The target is a bacterial putative pterin-4-alpha-carbinolamine dehydratase.

Target sequence: MSKTLSDTDLTTALADLTGWAQDGRAIHRSFKFADFPAAWGFMTRVALMAEKADHHPDWSNSYNRVEVALTSHDAGGVTERDIALAKKINAALES

Starting antibody Fv, numbered sequentially along each chain: VH: EVQLVQSGAEVKKPGSSVKVSCKASGGIFRDYTISWVRQAPGQGLEWMGVIVLINGRTDYAQKFQGRVTITADESTSTAYMELSSLRSEDTAVYYCAREPYVPTDDPVTYWGQGTLVTVSS VL: NFMLTQPHSVSESPGKTVTISCTRSSGIIGFFEVQWYQQRPGSAPTTVIYRGSERPSGVPDRFSGSIDSSSNSASLTISGLKTEDEADYYCQSDDIIPDAWVFGGGTKLTVL

Modelled complex:
């Protein structure tokens, strides 16, 4: 069971996570794509990563926009699991 | 009908500030973003920053960080761009441009008419 | 942190076809919206292509836009050139930060 990150550790982790910011007990990033197929393809890749990690985002999609929030509900905040998934999500944009 | 109407031309002294307004009509104001773009004489378009009207998020181009402030007033459907510590190289036409933030049947970016700001001593 | 590179100028005769390229230096161009703006002397820019290939109402169908993933570029094609098409043309795409914009340097089209 992962522990929630301290404020200092969270600040440090976010400095290396382009586009992610703290939003209460979660970290959040907004994405804007060319169209719905691009957004949906991205969400499909993230969904497969999430299922493999057994760690799923709170997210929504409206046409070409995707909002992603990551938190560990069982820990009541952001853990290393959230940081690890955020890194994989950012890496998906590079390929 | 979408219309972005900007405030009139201004002449400013170096070191002062200018605040340009952009009144947007057509659609629900908060459903859009407003970007500010400038164009120095004979030069290309240069993005300065954006405000997302539904939540007030702003992002600024690094070149203008610390000198530009973008605000909005939903009650008047007006966005503002304030540029401080003016220099002669800030002489330009300043445009506002509106883009949808939510899904829409009209996803076109619309531009204001431009506001000439001249910085001279 | 990326650039959109356009040719500085292009020229072509009335009735002919011209293509203006816009190459993205990093990030896959097809993942982002691309707009094309026309700016005539002394006027504000107007949108002639949005979302890479769509035309606003009132823009003639001789204006078209496309994305080429292999060159990581967008293209604006104007067929049946008319003298009123003489203008500056800018491409614009999104930064990785949503709603932040990057413009190409602009292309002066001369119709001779």
């Amino acid at each position: 069971m992962s522990k929630t990150l301290s404020d200092t550790d969270l600040t440090t982790a976010l400095a290396d996570l382009t586009g992610w910011a703290q939003d209460g007990r979660a970290i959040h990033r907004s994405f804007k794509f060319a169209d719905f197929p691009a957004a949906w393809g991205f969400m499909t890749r993230v969904a497969l990563m999430a299922e493999k990690a057994d760690h799923h985002p709170d997210w929504s999609n409206s046409y070409n926009r995707v909002e992603v929030a990551l938190t560990s509900h069982d820990a009541g905040g952001v853990t290393e699991r959230d940081i690890a998934l955020a890194k994989k999500i950012n890496a998906a944009l590079e390929s | 009908e979408v219309q972005l109407v900007q405030s009139g031309a201004e002449v400013k002294k170096p070191g002062s500030s200018v605040k340009v307004s952009c009144k947007a009509s057509g659609g629900i104001f908060r459903d859009y973003t407003i970007s500010w773009v400038r164009q120095a004489p004979g030069q290309g378009l240069e993005w300065m920053g954006v405000i997302v009207l539904i939540n007030g998020r702003t992002d600024y181009a690094q070149k203008f960080q610390g000198r530009v402030t973008i605000t909005a007033d939903e009650s008047t459907s007006t966005a503002y761009m304030e540029l401080s510590s003016l220099r002669s190289e800030d002489t330009a036409v300043y445009y506002c441009a509106r883009e949808p933030y939510v899904p829409t049947d009209d996803p076109v970016t619309y531009w204001g008419q431009g506001t000439l700001v001249t910085v001279s001593s | 942190n990326f650039m959109l590179t356009q040719p500085h100028s292009v020229s072509e005769s009335p009735g002919k076809t011209v293509t203006i390229s816009c190459t993205r230096s990093s990030g896959i161009i097809g993942f982002f919206e691309v707009q094309w703006y026309q700016q005539r002397p002394g006027s504000a820019p107007t949108t002639v292509i949005y979302r890479g290939s769509e035309r606003p109402s009132g823009v003639p169908d001789r204006f078209s836009g496309s994305i080429d993933s292999s060159s990581n570029s967008a293209s604006l094609t104007i067929s049946g050139l008319k003298t009123e098409d003489e203008a500056d043309y800018y491409c614009q795409s999104d930064d990785i930060i949503p709603d932040a914009w990057v413009f190409g340097g602009g292309t002066k089209l001369t119709v001779l």

All structures here, and the effect of every change, are computed predictions rather than measurements.

The first mutant, with alanine in place of VH Tyr101 and asparagine in place of VL Asp99, is predicted to bind less tightly than the starting design, our template. The tyrosine lies against target Arg65 and makes a backbone hydrogen bond to it, while the aspartate forms salt bridges with target Lys32 and Arg65. The mutant cannot be placed reliably, and the effects of losing the ring and the charge cannot be separated.

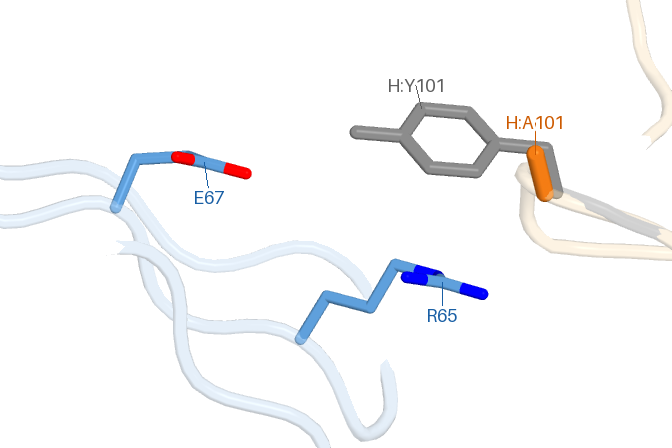
Alanine (orange) in place of VH Tyr101 (gray), laid onto the template's pose, with target Arg65 and Glu67 (blue). Dashes in these pictures mark polar contacts in a single prediction; only those that persist from model to model count as bonds in the text.

Glutamate in place of VH Tyr101 weakens the predicted interaction. An acid might seem a natural partner for target Arg65, but no dependable pose emerges, suggesting that charge cannot substitute for the ring's packing.

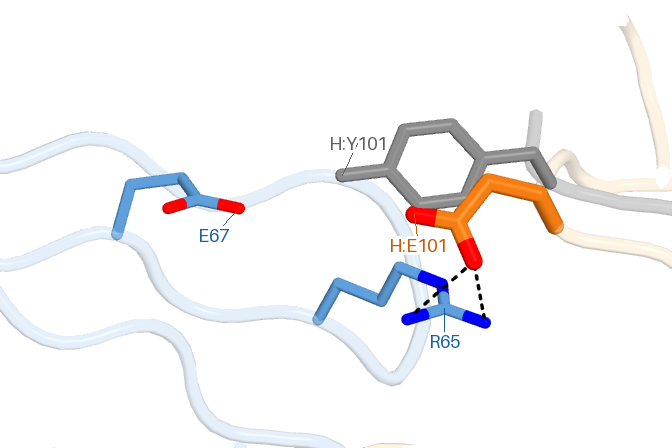
Glutamate in place of VH Tyr101, with target Arg65 and Glu67.

With proline in place of VL Phe31, the modelled grip is looser than before. The phenylalanine's main chain hydrogen-bonds to that of target Ala34. Proline restricts the backbone and lacks an amide hydrogen, so it may upset this pairing, though its pose is too uncertain to tell.

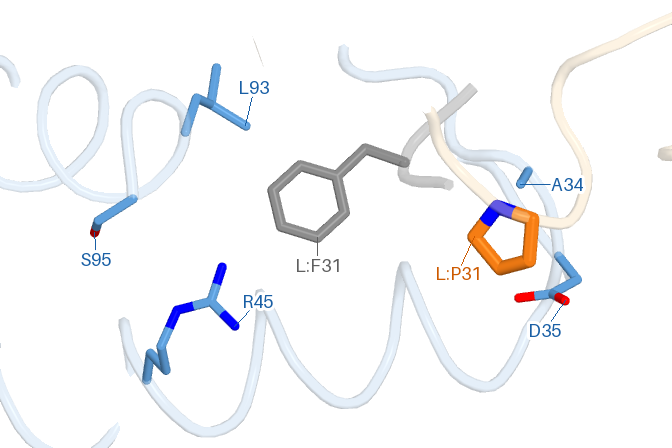
Proline in place of VL Phe31, laid onto the template's pose, with target Ala34, Asp35 and Leu93.

With glutamine in place of VH Tyr101 and tryptophan in place of VL Phe31, binding is expected to be disfavoured. One change removes the ring from target Arg65, and the other enlarges the residue paired with target Ala34. The complex is poorly defined, and either could be responsible.

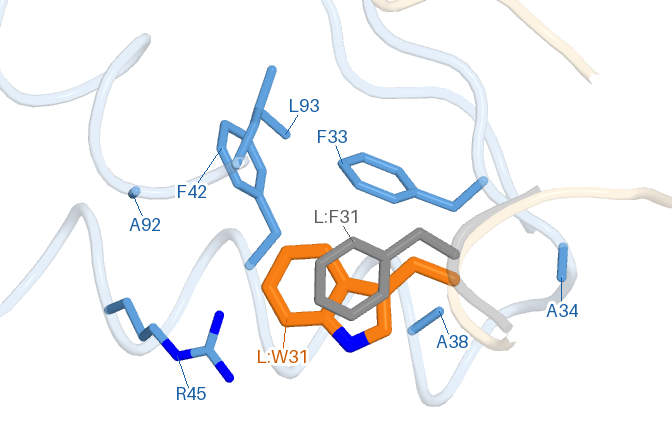
Tryptophan in place of VL Phe31, with target Phe33, Ala34, Ala38 and Leu93.

The binder bearing tyrosine in place of VL Asp99 is predicted to engage the target less tightly than the template does. There is no trustworthy pose to inspect, but a neutral ring cannot keep the aspartate's salt bridges to target Lys32 and Arg65, which is the likely cost.

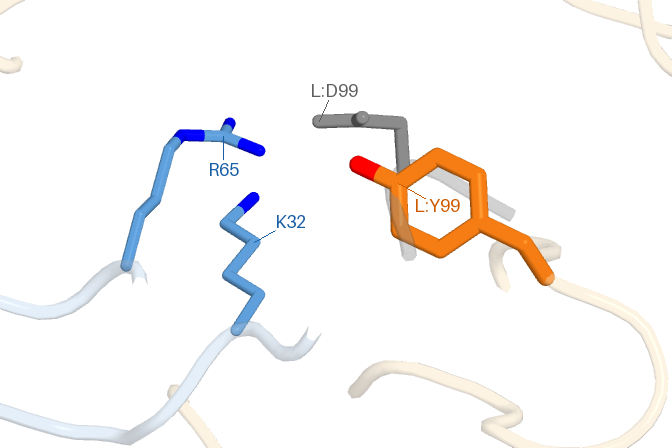
Tyrosine in place of VL Asp99, laid onto the template's pose, with target Lys32 and Arg65.

The mutant with glycine in place of VL Pro98 is computed to bind less tightly. The proline rests on Ser30 and Phe31 in a target strand, whereas the glycine's position is uncertain. Glycine offers less surface and more backbone freedom, and both probably count against it in CDR-L3.

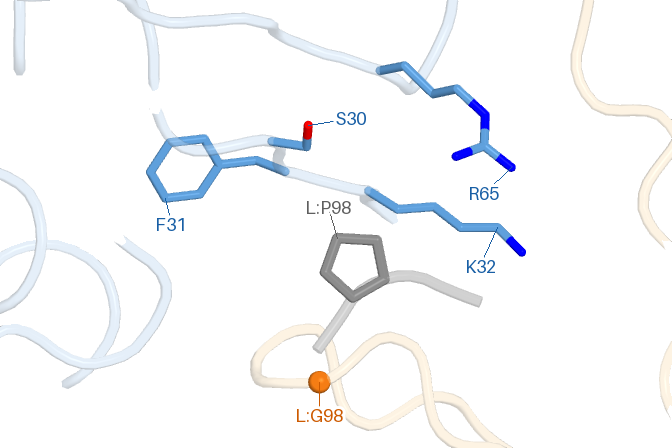
Glycine in place of VL Pro98, laid onto the template's pose, with target Ser30, Phe31 and Lys32.

Aspartate in place of VL Glu33, together with asparagine in place of VL Asp99, weakens the modelled interaction. Both original acids pair with target Lys32, and the glutamate also touches target Ala34 and hydrogen-bonds to target Asn64. Shortening one acid and neutralising the other may disturb this network, but no reliable structure shows how.

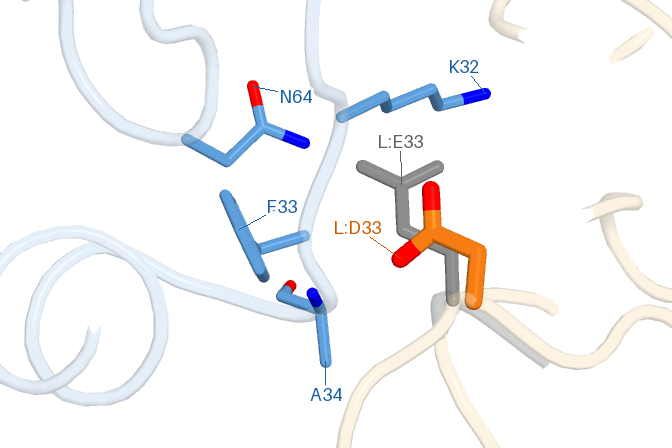
Aspartate in place of VL Glu33, with target Lys32, Ala34 and Asn64.

With asparagine in place of VH Tyr101, the predicted grip is looser than the template's. The binder again finds no convincing placement. Like glutamate, asparagine lacks a broad, flat face to lay against target Arg65, which points to the value of the ring.

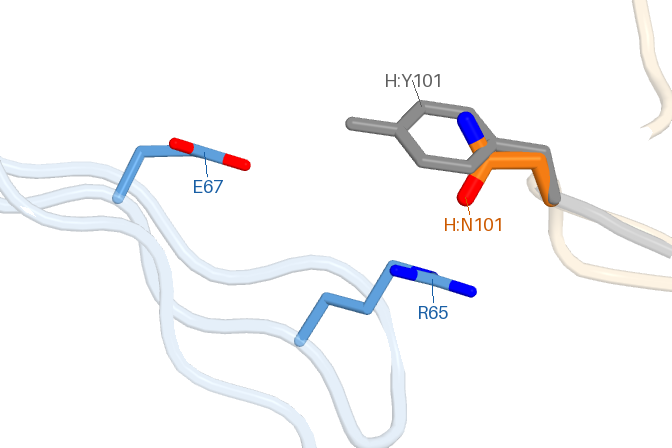
Asparagine in place of VH Tyr101, laid onto the template's pose, with target Arg65 and Glu67.

With glutamine in place of VL Phe32 and leucine in place of VL Glu33, the interaction is expected to be disfavoured. The phenylalanine only grazes target Lys32 and Ala34, while the glutamate makes polar contacts with target Lys32 and Asn64. The new contacts are unresolved, so neither change can be singled out.

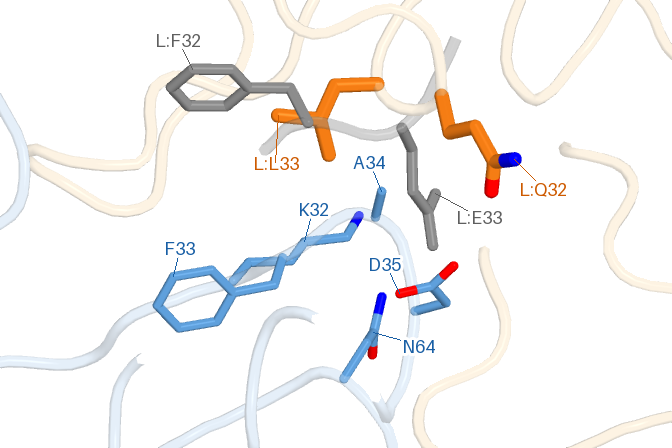
Glutamine and leucine in place of VL Phe32 and Glu33, with target Lys32, Ala34 and Asn64.

The binder bearing leucine in place of VL Phe31 is predicted to engage the target more tightly. Leucine keeps the main-chain hydrogen bond with target Ala34 and adds packing against target Phe33, so a smaller, branched hydrophobe seems to fit this loop better. Elsewhere, VH Pro103 meets target Tyr63, VH Arg57 approaches the like-charged target Arg65, and VL Glu33 loses its salt bridge to target Lys32. This mutant becomes the template.

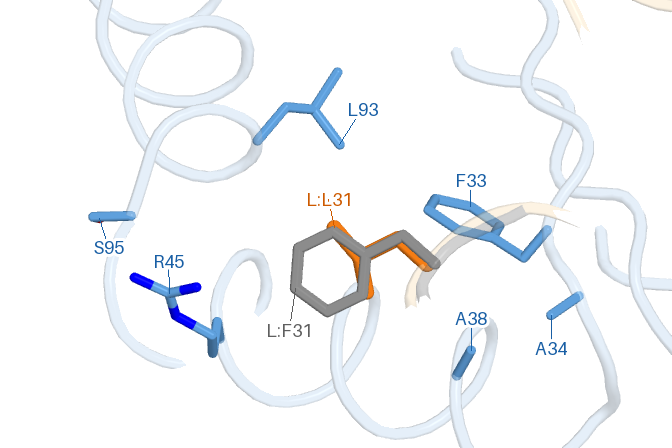
Leucine in place of VL Phe31, with target Phe33, Ala34 and Leu93.

On this background, the mutant with tyrosine in place of VL Asp99 is computed to bind far less tightly. As before, it gives up the charge that pairs with target Lys32 and Arg65 and has no well-defined pose. The leucine in CDR-L1 apparently cannot compensate.

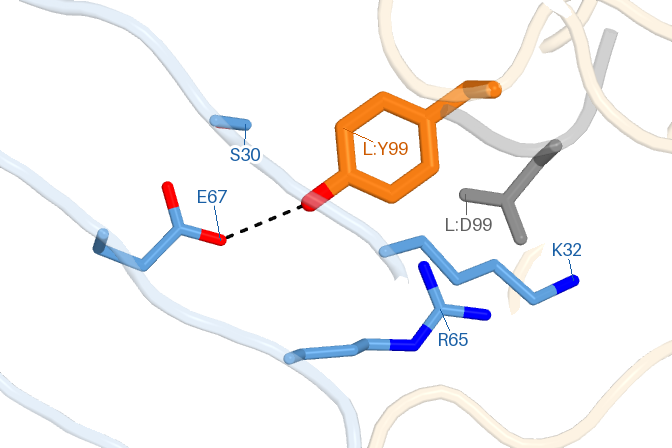
Tyrosine in place of VL Asp99, with target Ser30, Lys32, Arg65 and Glu67.

Glycine in place of VL Asp95, together with glutamine in place of VL Ile96, greatly strengthens the predicted interaction. The aspartate has no steady contact, and the glycine just brushes target Arg29. The glutamine keeps the isoleucine's packing on target Thr18 and adds a backbone hydrogen bond to target Arg29.

In CDR-L1, VL Ile28 now lies against target Leu93 and pairs with its main chain. VL Glu33 regains its salt bridge to target Lys32, while VL Asp94 stops packing against that lysine. Glycine's flexibility may let the loops settle differently, but the gain belongs to the pair of changes, and both enter the template.

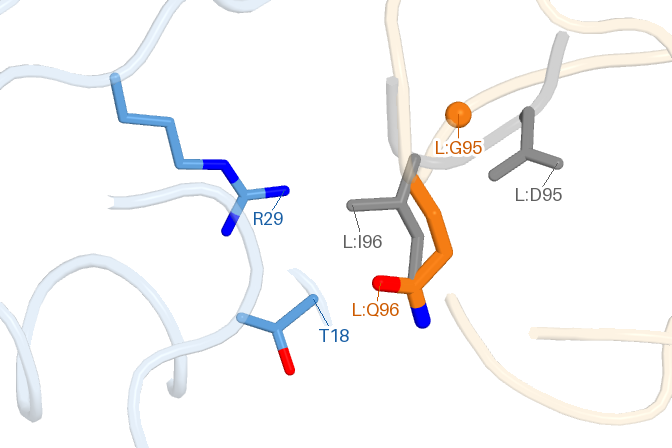
Glycine and glutamine in place of VL Asp95 and Ile96, with target Thr18 and Arg29.

With arginine in place of VL Gln96, the modelled grip is looser than before. Arginine keeps the contacts with target Thr18 and Arg29 and even adds a salt bridge to target Glu94. However, VL Ile28 loses its packing and main-chain bond with target Leu93, which probably outweighs the new ion pair.

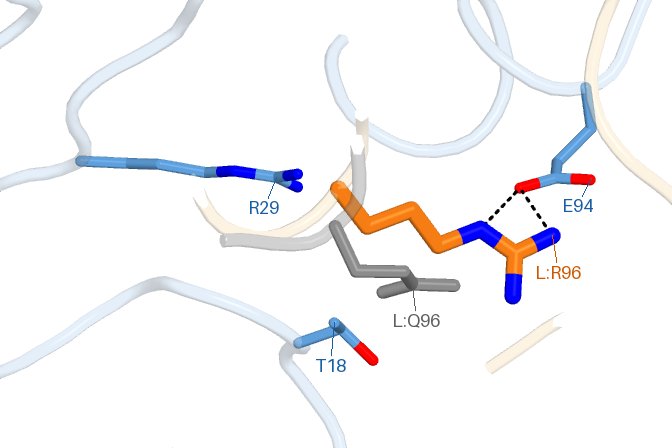
Arginine in place of VL Gln96, with target Thr18, Arg29 and Glu94.

With asparagine in place of VL Arg51 and glycine in place of VL Pro98, binding is expected to be strongly disfavoured. The arginine's packing and hydrogen bond with target Tyr63 give way to a hydrogen bond from asparagine to the backbone of target Ala34. Where proline covers target Ser30, Phe31 and Lys32, glycine only skims the strand, and neighbouring VL Asp99 loses its salt bridge to that lysine. This fits the earlier result for glycine alone, though the asparagine may contribute.

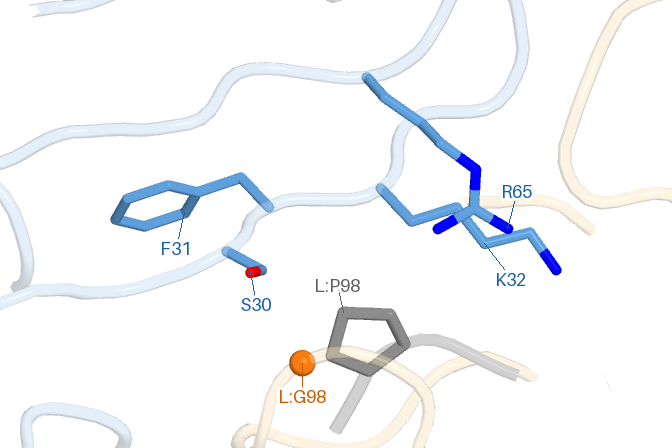
Glycine in place of VL Pro98, with target Ser30, Phe31, Lys32 and Arg65.

The binder bearing leucine in place of VL Ile28 and tyrosine in place of VL Pro98 is predicted to engage the target far less tightly. The isoleucine lies along target Leu93, Glu94 and Ser95, whereas leucine makes no lasting contact. The tyrosine sits on target Gly19 instead of the strand that proline covers. The whole binder shifts, parting VH Pro103 from target Tyr63, so the leucine's lost contacts could be either cause or consequence.

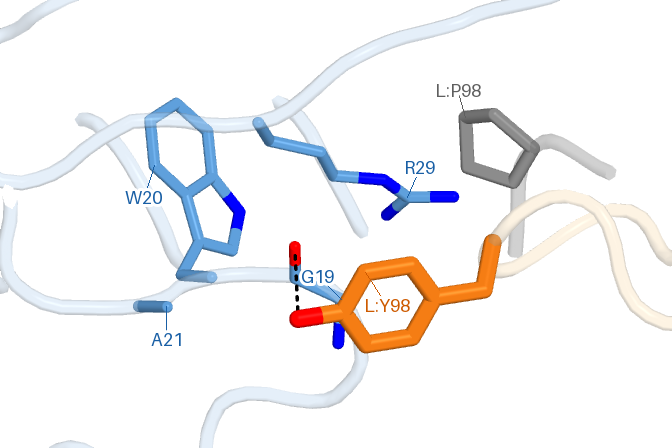
Tyrosine in place of VL Pro98, with the template laid onto the new pose, beside target Gly19, Trp20, Ala21 and Arg29.

The mutant with proline in place of VL Gln96 and asparagine in place of VL Asp99 is computed to bind far less tightly. Proline retains the backbone bond to target Arg29 but loses the packing on target Thr18. Asparagine offers only a hydrogen bond to target Arg65 where aspartate makes salt bridges to target Lys32 and Arg65. CDR-L1 also loses backbone bonds to target Leu93 and Glu94, and new hydrogen bonds from CDR-H3 apparently do not make up the difference.

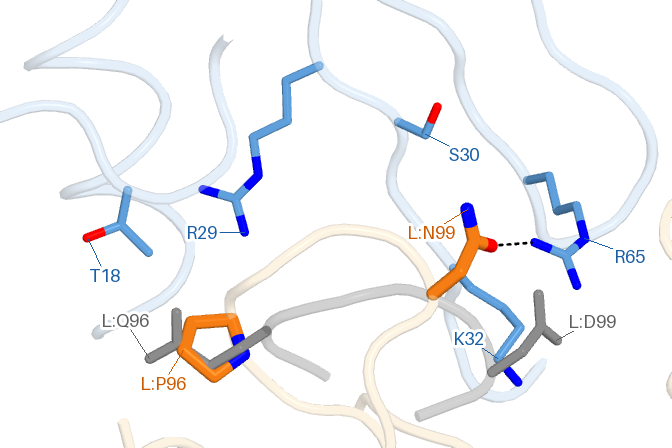
Proline and asparagine in place of VL Gln96 and Asp99, with target Thr18, Arg29, Lys32 and Arg65.

Isoleucine in place of VL Glu33 greatly strengthens the predicted interaction. It keeps the packing on target Ala34 but gives up the salt bridge to target Lys32 and the hydrogen bond to target Asn64, while VL Asp94 packs against the lysine again. These contacts hardly explain so large a gain. Perhaps, with other acids already serving that lysine, the glutamate costs more to strip of water than it repays. The earlier leucine here came with a second change on a different template, so it does not test this idea. The isoleucine is kept.

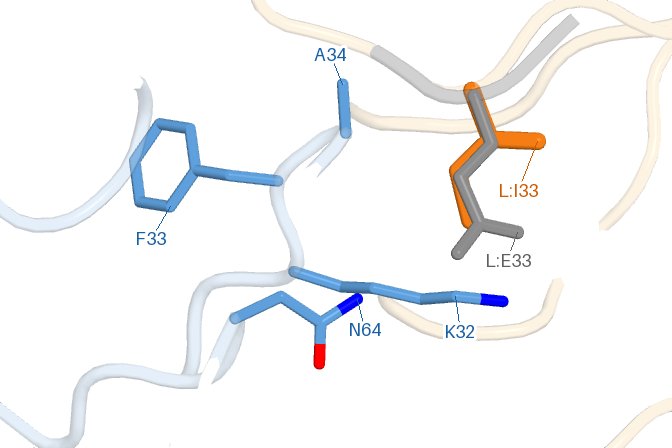
Isoleucine in place of VL Glu33, with target Lys32, Phe33, Ala34 and Asn64.

This last mutant is the best of the series and is predicted to bind far more tightly than the start, with a confidently modelled interface. It carries VL Leu31, Ile33, Gly95 and Gln96, with VH unchanged.

Final sequence: VH: EVQLVQSGAEVKKPGSSVKVSCKASGGIFRDYTISWVRQAPGQGLEWMGVIVLINGRTDYAQKFQGRVTITADESTSTAYMELSSLRSEDTAVYYCAREPYVPTDDPVTYWGQGTLVTVSS VL: NFMLTQPHSVSESPGKTVTISCTRSSGIIGLFIVQWYQQRPGSAPTTVIYRGSERPSGVPDRFSGSIDSSSNSASLTISGLKTEDEADYYCQSDGQIPDAWVFGGGTKLTVL

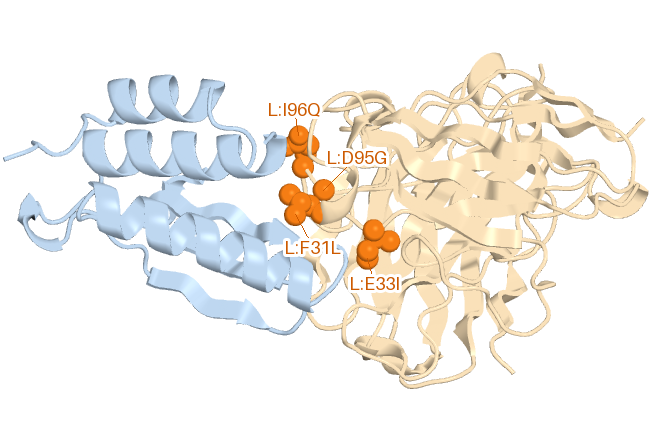
The final complex, with the target pale blue, the binder pale orange and the side chains that differ from the start as orange spheres.

Against this target, the predictions favour acids around its basic strand residues: VH Glu99, VL Asp94 and VL Asp99 all pair with target Lys32, and VL Asp99 also reaches target Arg65. Beside them, they favour tyrosine at VH 101 against that arginine and a compact, rigid proline at VL 98 over target Ser30 to Lys32.

In CDR-L1 they favour branched hydrophobes and main-chain pairing, with VL Ile28 along the target's C-terminus, VL Leu31 bonded to target Ala34 and resting on target Leu93, and isoleucine rather than another acid at VL 33. Glycine and glutamine at VL 95 and 96 are favoured as a pair beside target Arg29.

They argue against losing the charge at VL 99, smaller polar residues at VH 101, glycine at VL 98 and proline at VL 31, and less certainly against bulk at VL 98. They also disfavour arginine at VL 96, where an extra salt bridge comes with the loss of VL Ile28's hold on target Leu93.